# A minibinder against the strand edge and helical face of a Roadblock/LC7 protein

An exposed strand edge beside a largely nonpolar helical surface poses a double chemical problem. A binder must supply hydrogen-bond partners for the backbone while fitting its side chains against the neighbouring methionines and leucines. Such was the site on this target, a Roadblock/LC7 family protein from Halothiobacillus. All structures and binding effects described here were computed rather than measured.

Target sequence: MRYIGKLMKMPGVIAAGYFTYKGEIRDYMGSLSKTEAQRLAAMCYANLRMVRMQGNMLEALTAYKPNQEYCGLHSANGWIVRGAQKSICVVSDSFCILNNIDGSLNAILHLMLNETKEAQDHLI

Starting binder sequence: GYKLYKVKIASFPAIIIVPDDGSDHVPEELIKLFKKIGKKIVVQFAKFLSKLVDSGYEEALKAIKEDKIEFSSSRFN

Folding the sequences together gives this model.
């Protein structure tokens, strides 16, 4: 089963998508229109670059730290934003929207983090 | 594992996920940076969430204006 299909089977998930390094949708399932999904992907991509750039700038400004204990923002895995009823979860180049009542953020994070970790292991 | 850095704005958290570095200490400069990042994320995505009949957008903007923003961290394994 494809990664996006696995996400869509999780309780409470109403949308899931995968985007390129340019913010273009490559795979999408759910209740959003294609236009809405593309807009969300572009926002996710821009925010990932912003977060990592802020981390890189912070490290450059404090460059003599021997241990690189600056929280890993340059390697940020993603973020979550929670509204009153729905949450958006972004990990690497994928996103997921879930209902807060029905969904398990813990379970979603486990799936998304494990799937992106496995993809990175195939780059060798 | 992973570290979760939570920026609570009103009743709505933004959570930033990074690799776990083993440290329990977060310097104040990083807390300020996480709050800045969390505010940007909440503002950008709150408008999108409001289209999904989520009423949190105005409350989040008010909390940002009033500087009612809390920071915490935890591990995720």
């Amino acid at each position: 089963m494809r990664y996006i299909g696995k996400l869509m089977k999780m309780p409470g998930v109403i949308a899931a998508g995968y985007f390129t390094y340019k913010g273009e949708i490559r795979d999408y399932m759910g209740s959003l229109s294609k236009t809405e999904a593309q807009r969300l992907a572009a926002m996710c991509y821009a925010n990932l670059r912003m977060v990592r750039m802020q981390g890189n700038m912070l490290e450059a400004l404090t460059a003599y730290k021997p241990n690189q204990e600056y929280c890993g923002l340059h390697s940020a895995n993603g973020w979550i934003v929670r509204g009153a009823q729905k949450s958006i979860c972004v990990v690497s180049d994928s996103f997921c929207i879930l209902n807060n009542i029905d969904g398990s953020l813990n379970a979603i994070l486990h799936l998304m983090l494990n799937e992106t970790k496995e993809a990175q292991d195939h780059l060798i | 594992g992973y570290k979760l850095y939570k920026v609570k704005i009103a009743s709505f958290p933004a959570i930033i996920i990074v690799p776990d570095d083993g440290s329990d200490h977060v310097p104040e400069e990083l807390i300020k940076l996480f709050k800045k990042i969390g505010k940007k994320i909440v503002v950008q995505f709150a408008k999108f969430l409001s289209k999904l009949v989520d009423s949190g957008y105005e409350e989040a903007l008010k909390a940002i204006k009033e500087d009612k923003i809390e920071f915490s961290s935890s591990r995720f394994n």

The 77-residue binder paired its second strand with target Asn77 through Arg82 and laid its helix across the adjoining surface. Each variant was made from the baseline, the best design up to that point, and compared with it.

## The paired strand and its surroundings

The I17T change replaced an isoleucine that made backbone hydrogen bonds with target Asn77 and Gly78 and lay against both, as well as Trp79 and Ile80. The variant's predicted engagement with the target faded sharply. Threonine kept the backbone bonds, added a bond to target Gly78 and touched target Leu109, but the old packing was lost and the binder shifted. The extra hydrogen bond apparently could not repay the lost nonpolar contact.

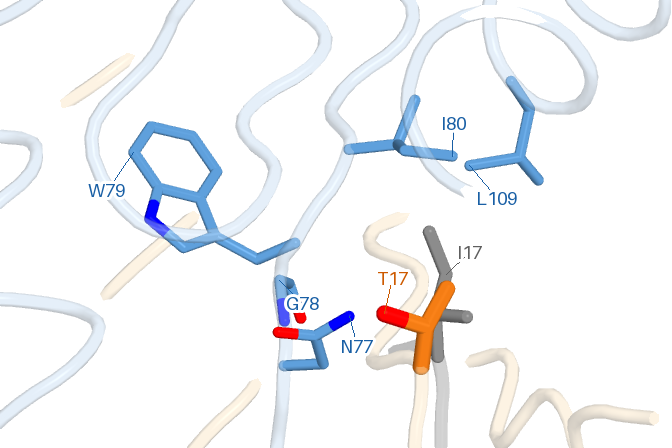
I17T, with the old side chain in gray, the new in orange, and target Asn77, Gly78, Trp79, Ile80 and Leu109 in blue. The close-ups each come from a single predicted structure, whose polar contacts are dashed; a bond that most other predictions lack is treated as absent in the text.

On the helix, I37W enlarged a residue that touched target Met50, Gln54 and Leu73. Our model estimated that binding was essentially unchanged. Tryptophan retained the first two contacts but not the third, while packing elsewhere showed gains and losses that may have cancelled.

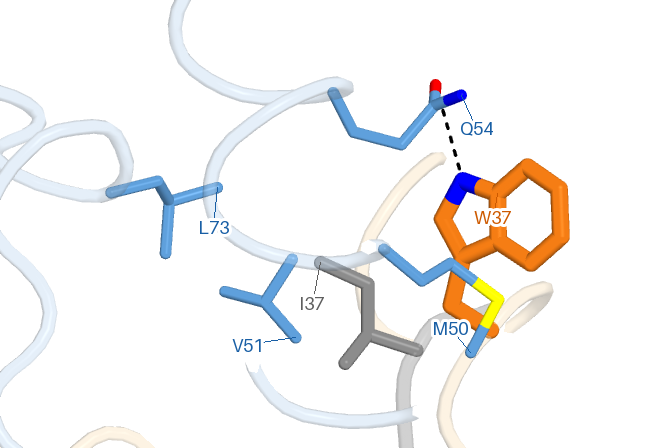
I37W beside target Met50, Val51, Gln54 and Leu73.

P19N and D54Y came together. Binder Pro19 had rested on target Ser75, while Asp54, in a binder loop, hydrogen-bonded to the backbone of target Ala84, Gln85 and Lys86. The modelled grip loosened greatly, and no reliable bound arrangement emerged. Tyrosine probably could not reproduce the compact carboxylate's bonds, although losing the proline may also have mattered.

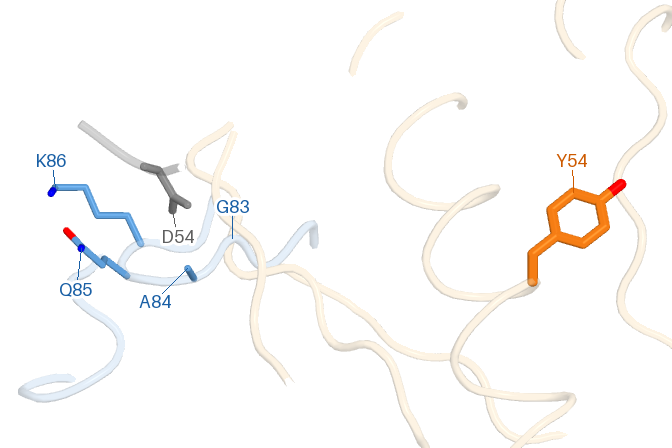
D54Y, overlaid on the baseline pose, near target Gly83, Ala84, Gln85 and Lys86.

A14L lengthened a strand residue that only grazed target Ile80 and Val81. Predicted binding was on par with that of the baseline. Leucine reached target Trp79, but binder Ile17 lost its contact with the same residue, suggesting an exchange of packing with little net benefit.

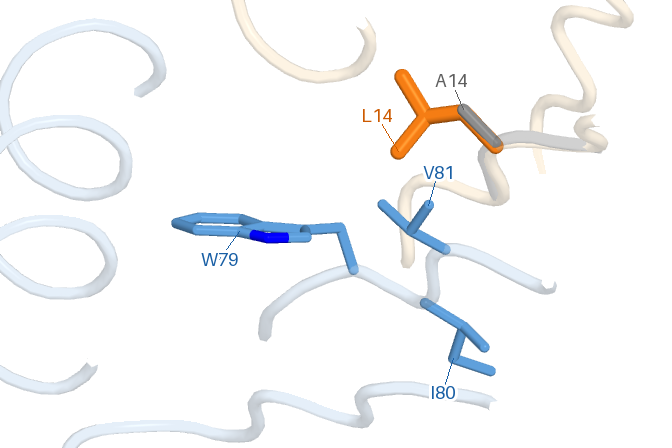
A14L with target Trp79, Ile80 and Val81.

The next variant combined Y2E and F48I. Binder Tyr2, on the first strand, had lain against target Asn77 and Leu113, and binder Phe48 against target Leu32, Leu40 and Met43. Engagement was predicted to fall steeply, and the binder could not be placed with confidence. Removing aromatic packing from two separate patches was a plausible cause, but neither change was tested alone.

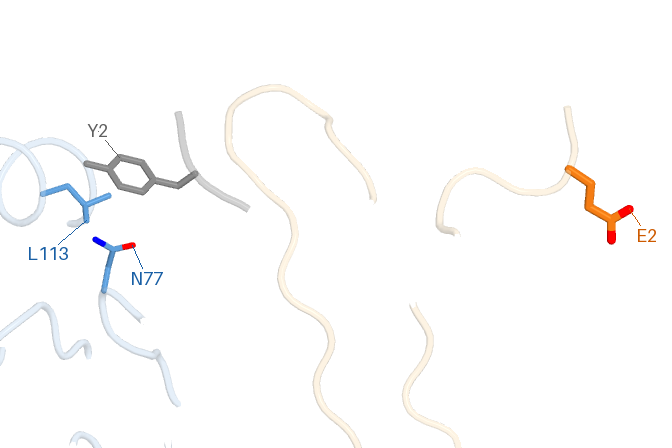
Y2E, overlaid on the baseline pose, with target Asn77 and Leu113.

I16S put a small polar side chain where isoleucine had only brushed target Leu73, Gly78 and Trp79. Our model estimated that this greatly diminished binding, leaving no dependable pose. Such light contacts did not explain the loss. Perhaps the strand needed a nonpolar, beta-branched residue here to hold its shape.

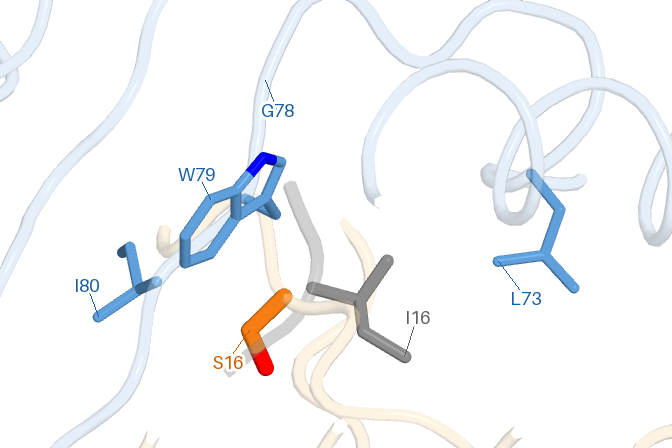
I16S near target Leu73, Gly78, Trp79 and Ile80.

Next door, I15A trimmed a residue that both touched target Ile80 and paired with its backbone. The predicted grip neither tightened nor loosened. Alanine preserved both interactions, so this position seemed to contribute more through its backbone than through side-chain bulk.

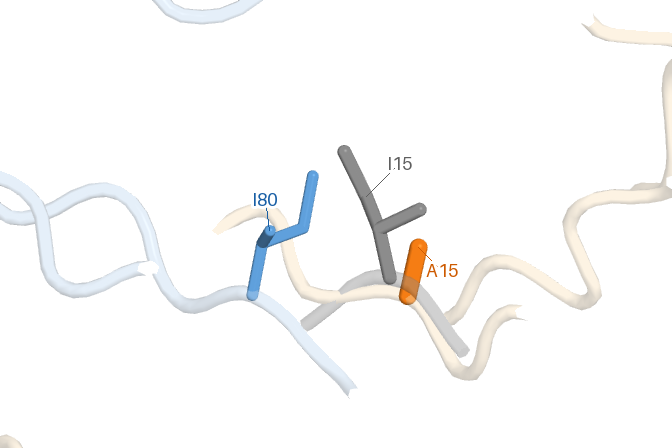
I15A opposite target Ile80.

## The helix and the strands alongside it

L49P altered a helix residue that sat against target Lys86 and Ile88. Computed binding was far worse than that of the baseline, with no trustworthy placement of the binder. Proline lacks the amide hydrogen that a helix uses for bonding, so it probably distorted the backbone as well as removing leucine's packing.

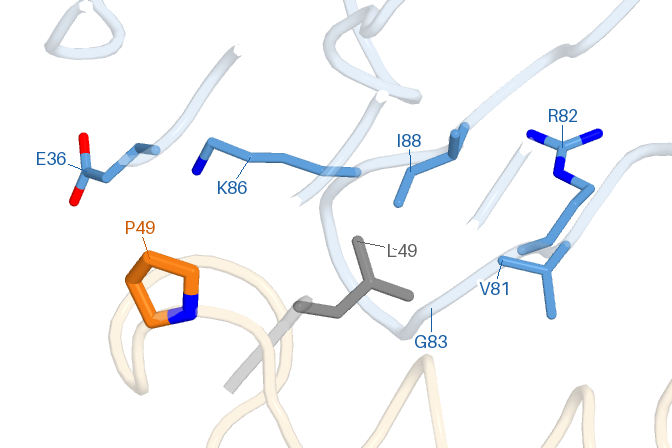
L49P, overlaid on the baseline pose, among target residues including Val81, Lys86 and Ile88.

F45Y added a hydroxyl to a ring surrounded by target Leu40, Met43, Cys44, Asn47, Trp79, Val81 and Ile88. The variant's expected engagement weakened drastically, and no convincing complex was found. This mostly nonpolar pocket may have offered the hydroxyl neither room nor a suitable hydrogen-bond partner.

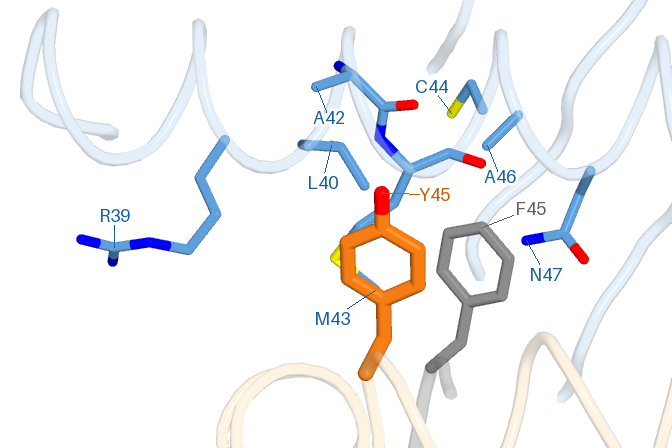
F45Y, overlaid on the baseline pose, beside target residues including Leu40, Met43, Cys44 and Asn47.

Back on the paired strand, I16V shortened the isoleucine that skimmed target Leu73, Gly78 and Trp79. Our model estimated no appreciable change in binding. Valine made similarly faint contact, with target Ala76, Gly78 and Trp79. Set beside the serine result, this suggested that nonpolar character or branching mattered more than exact length.

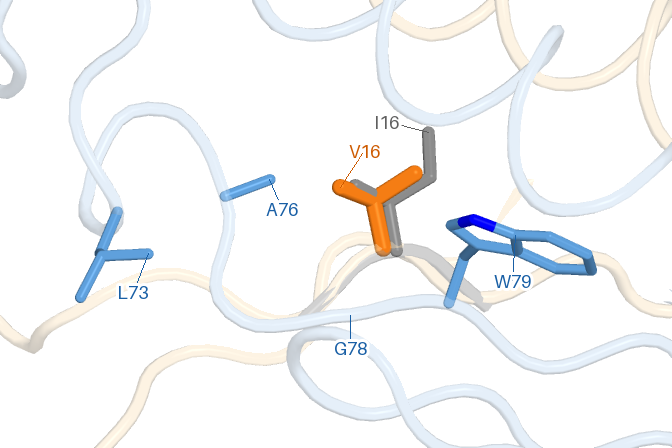
I16V with target Leu73, Ala76, Gly78 and Trp79.

Y2Q was paired with K51W, replacing the tyrosine against target Asn77 and Leu113 and a lysine close to the like charge of target Arg39. The predicted grip slackened severely, and the pose became uncertain. Any relief of repulsion was evidently outweighed. Both variants lacking binder Tyr2 had fared badly, which hinted at a role for its ring, but each carried a second change that could have been responsible.

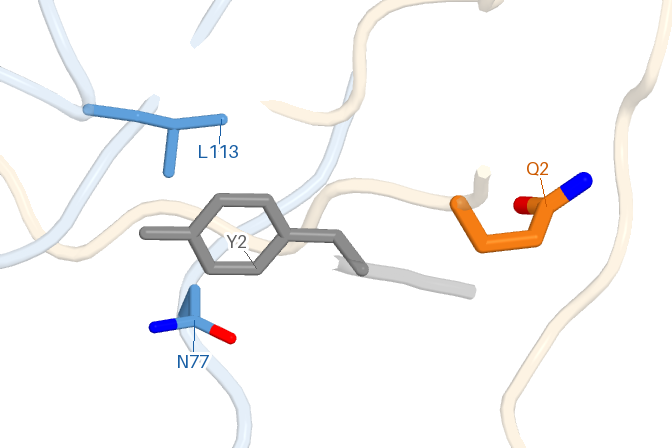
Y2Q, overlaid on the baseline pose, next to target Asn77 and Leu113.

P13E and F34L were introduced together. Binder Pro13 had leaned on target Arg82 and shared a backbone hydrogen bond with it, while binder Phe34 touched target Cys71 and Leu73. Predicted binding was better than that of the baseline, and both changes were carried forward.

Glu13 kept the backbone bond and Leu34 kept the contact with target Leu73. Elsewhere, binder Ile16, Asp21 and Pro27 gained contacts with target Val51, Tyr70 and Glu69, respectively. The binder may have settled more comfortably, though neither change could be credited alone. No salt bridge appeared between the new glutamate and target Arg82.

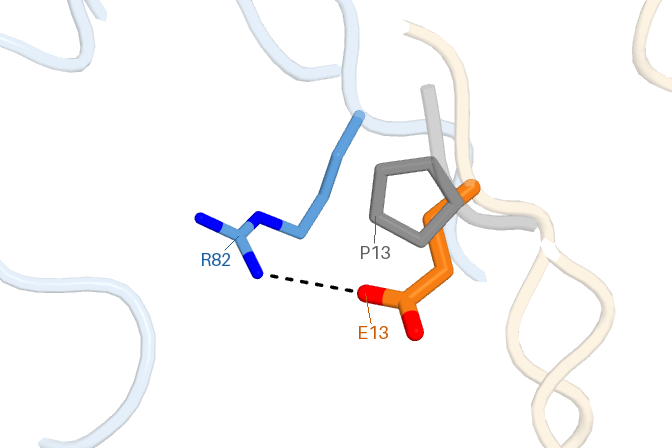
P13E opposite target Arg82.

## The rim of the interface

On this new baseline, E29K reversed the charge of a helix residue at the fringe of target Leu58. Predicted engagement remained steady. Lysine made the same marginal contact, so its charge probably had little influence on the interface.

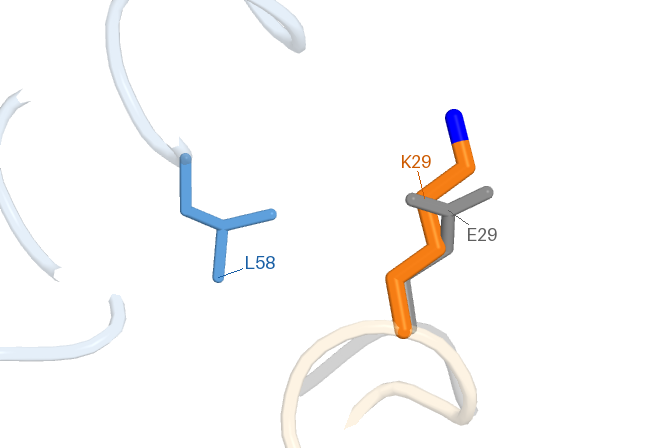
E29K near target Leu58.

E13Q neutralized the glutamate whose backbone paired with target Arg82. Our model estimated that binding stayed about the same. The backbone bond survived, although the contacts of binder Ile16 with target Val51 and binder Pro27 with target Glu69 lapsed. A negative charge at this position therefore seemed unnecessary.

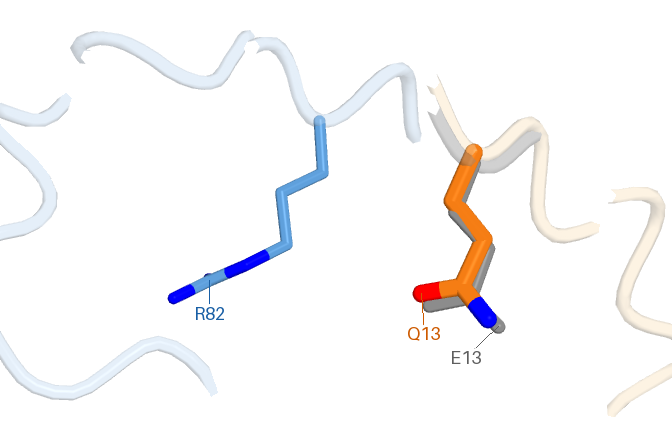
E13Q alongside target Arg82.

V53E placed a carboxylate in the loop after the helix, where valine had lightly touched target Gln85 and Lys86. The modelled grip was neither firmer nor weaker. Glutamate only grazed target Gln85 and formed no salt bridge with the neighbouring lysine, presumably remaining mostly in water.

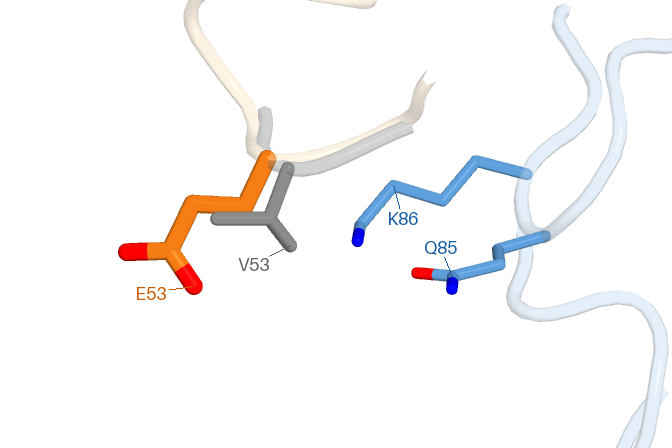
V53E near target Gln85 and Lys86.

## The pocket under the helix and the adjacent strand edge

F45A removed the ring that, in this baseline, contacted target Leu40, Met43, Trp79, Val81 and Ile88. Computed binding was better than that of the baseline, and the change was kept. Alanine touched only target Val81, but binder Ile41 gained packing against target Asn47 and Met50, and binder Ser23 hydrogen-bonded to target Glu69. A few other contacts were lost.

The phenylalanine may have been a tight fit that kept the helix from seating well. That reading would also accommodate the poor result with the still larger tyrosine. A side chain with many neighbours was not necessarily the best one for its position.

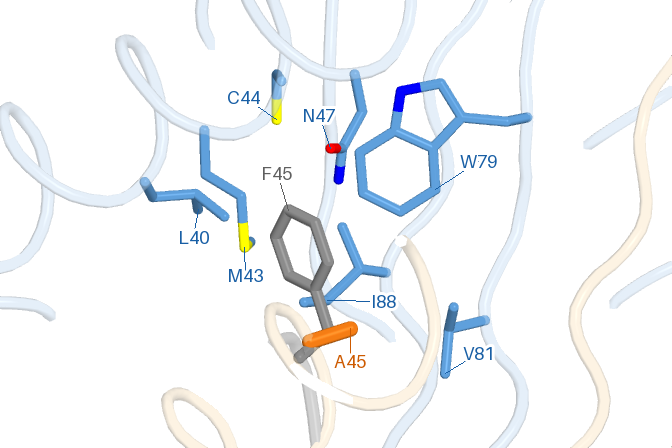
F45A amid target Leu40, Met43, Cys44, Asn47, Trp79, Val81 and Ile88.

E13F and I15V altered two strand residues, the first paired with the backbone of target Arg82 and the second both paired with and resting on target Ile80. The variant's expected engagement held level. Both backbone bonds persisted, phenylalanine added packing against target Arg82, and valine still touched target Ile80, while binder Leu30 lost contact with target Leu58. Once again, backbone pairing appeared to count for more than side-chain identity at these positions.

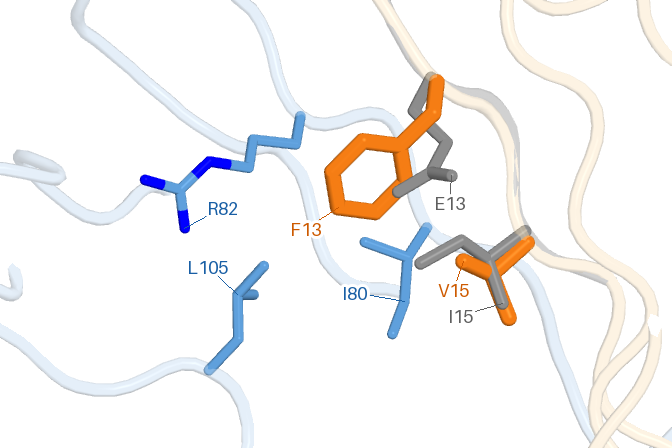
I15V and E13F with target Ile80, Arg82 and Leu105.

## The interface as a whole

The best design overall carried P13E, F34L and F45A. It was predicted to bind far better than the start, and its interface was modelled with confidence.

Final binder sequence: GYKLYKVKIASFEAIIIVPDDGSDHVPEELIKLLKKIGKKIVVQAAKFLSKLVDSGYEEALKAIKEDKIEFSSSRFN

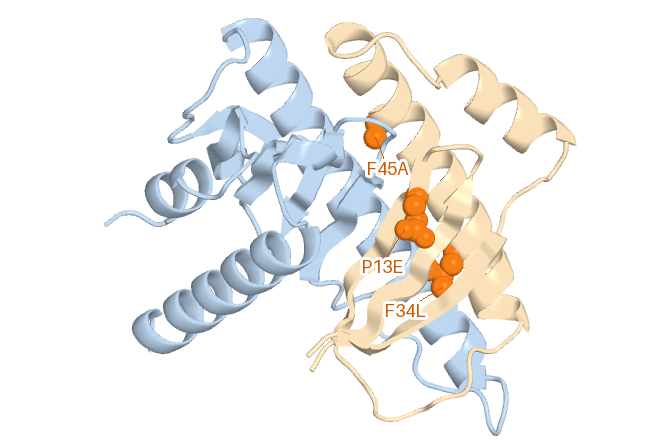
The whole final complex, with the target in pale blue, the binder in pale orange and the side chains that differ from the start as orange spheres.

The predictions favored a binder strand whose positions 13, 15 and 17 paired with the backbone of target Arg82, Ile80, Gly78 and Asn77. Binder positions 13 to 15 accepted varied side chains. Position 17 preferred isoleucine to threonine, and position 16 took isoleucine or valine but not serine, so small polar residues were best avoided at both.

Along the binder helix, the favored design presented nonpolar side chains: Leu30, Leu33 and Leu34 over target Leu58 and Leu73, Ile37 and Ile41 around target Met50, Phe48 against target Leu40 and Met43, and Leu49 against target Lys86 and Ile88. Position 45 did best with alanine. Tyrosine there and proline at position 49 were strongly disfavored, while extra bulk at position 37 and altered charge at positions 29 and 53 brought no predicted gain.

On the flanks, binder Phe76 covered target Asn106, Leu109, His110 and Leu113, though it was never varied. The predictions also favored leaving binder Tyr2, Pro19, Phe48, Lys51 and Asp54 in place, with the caution that the evidence for each came only from paired changes.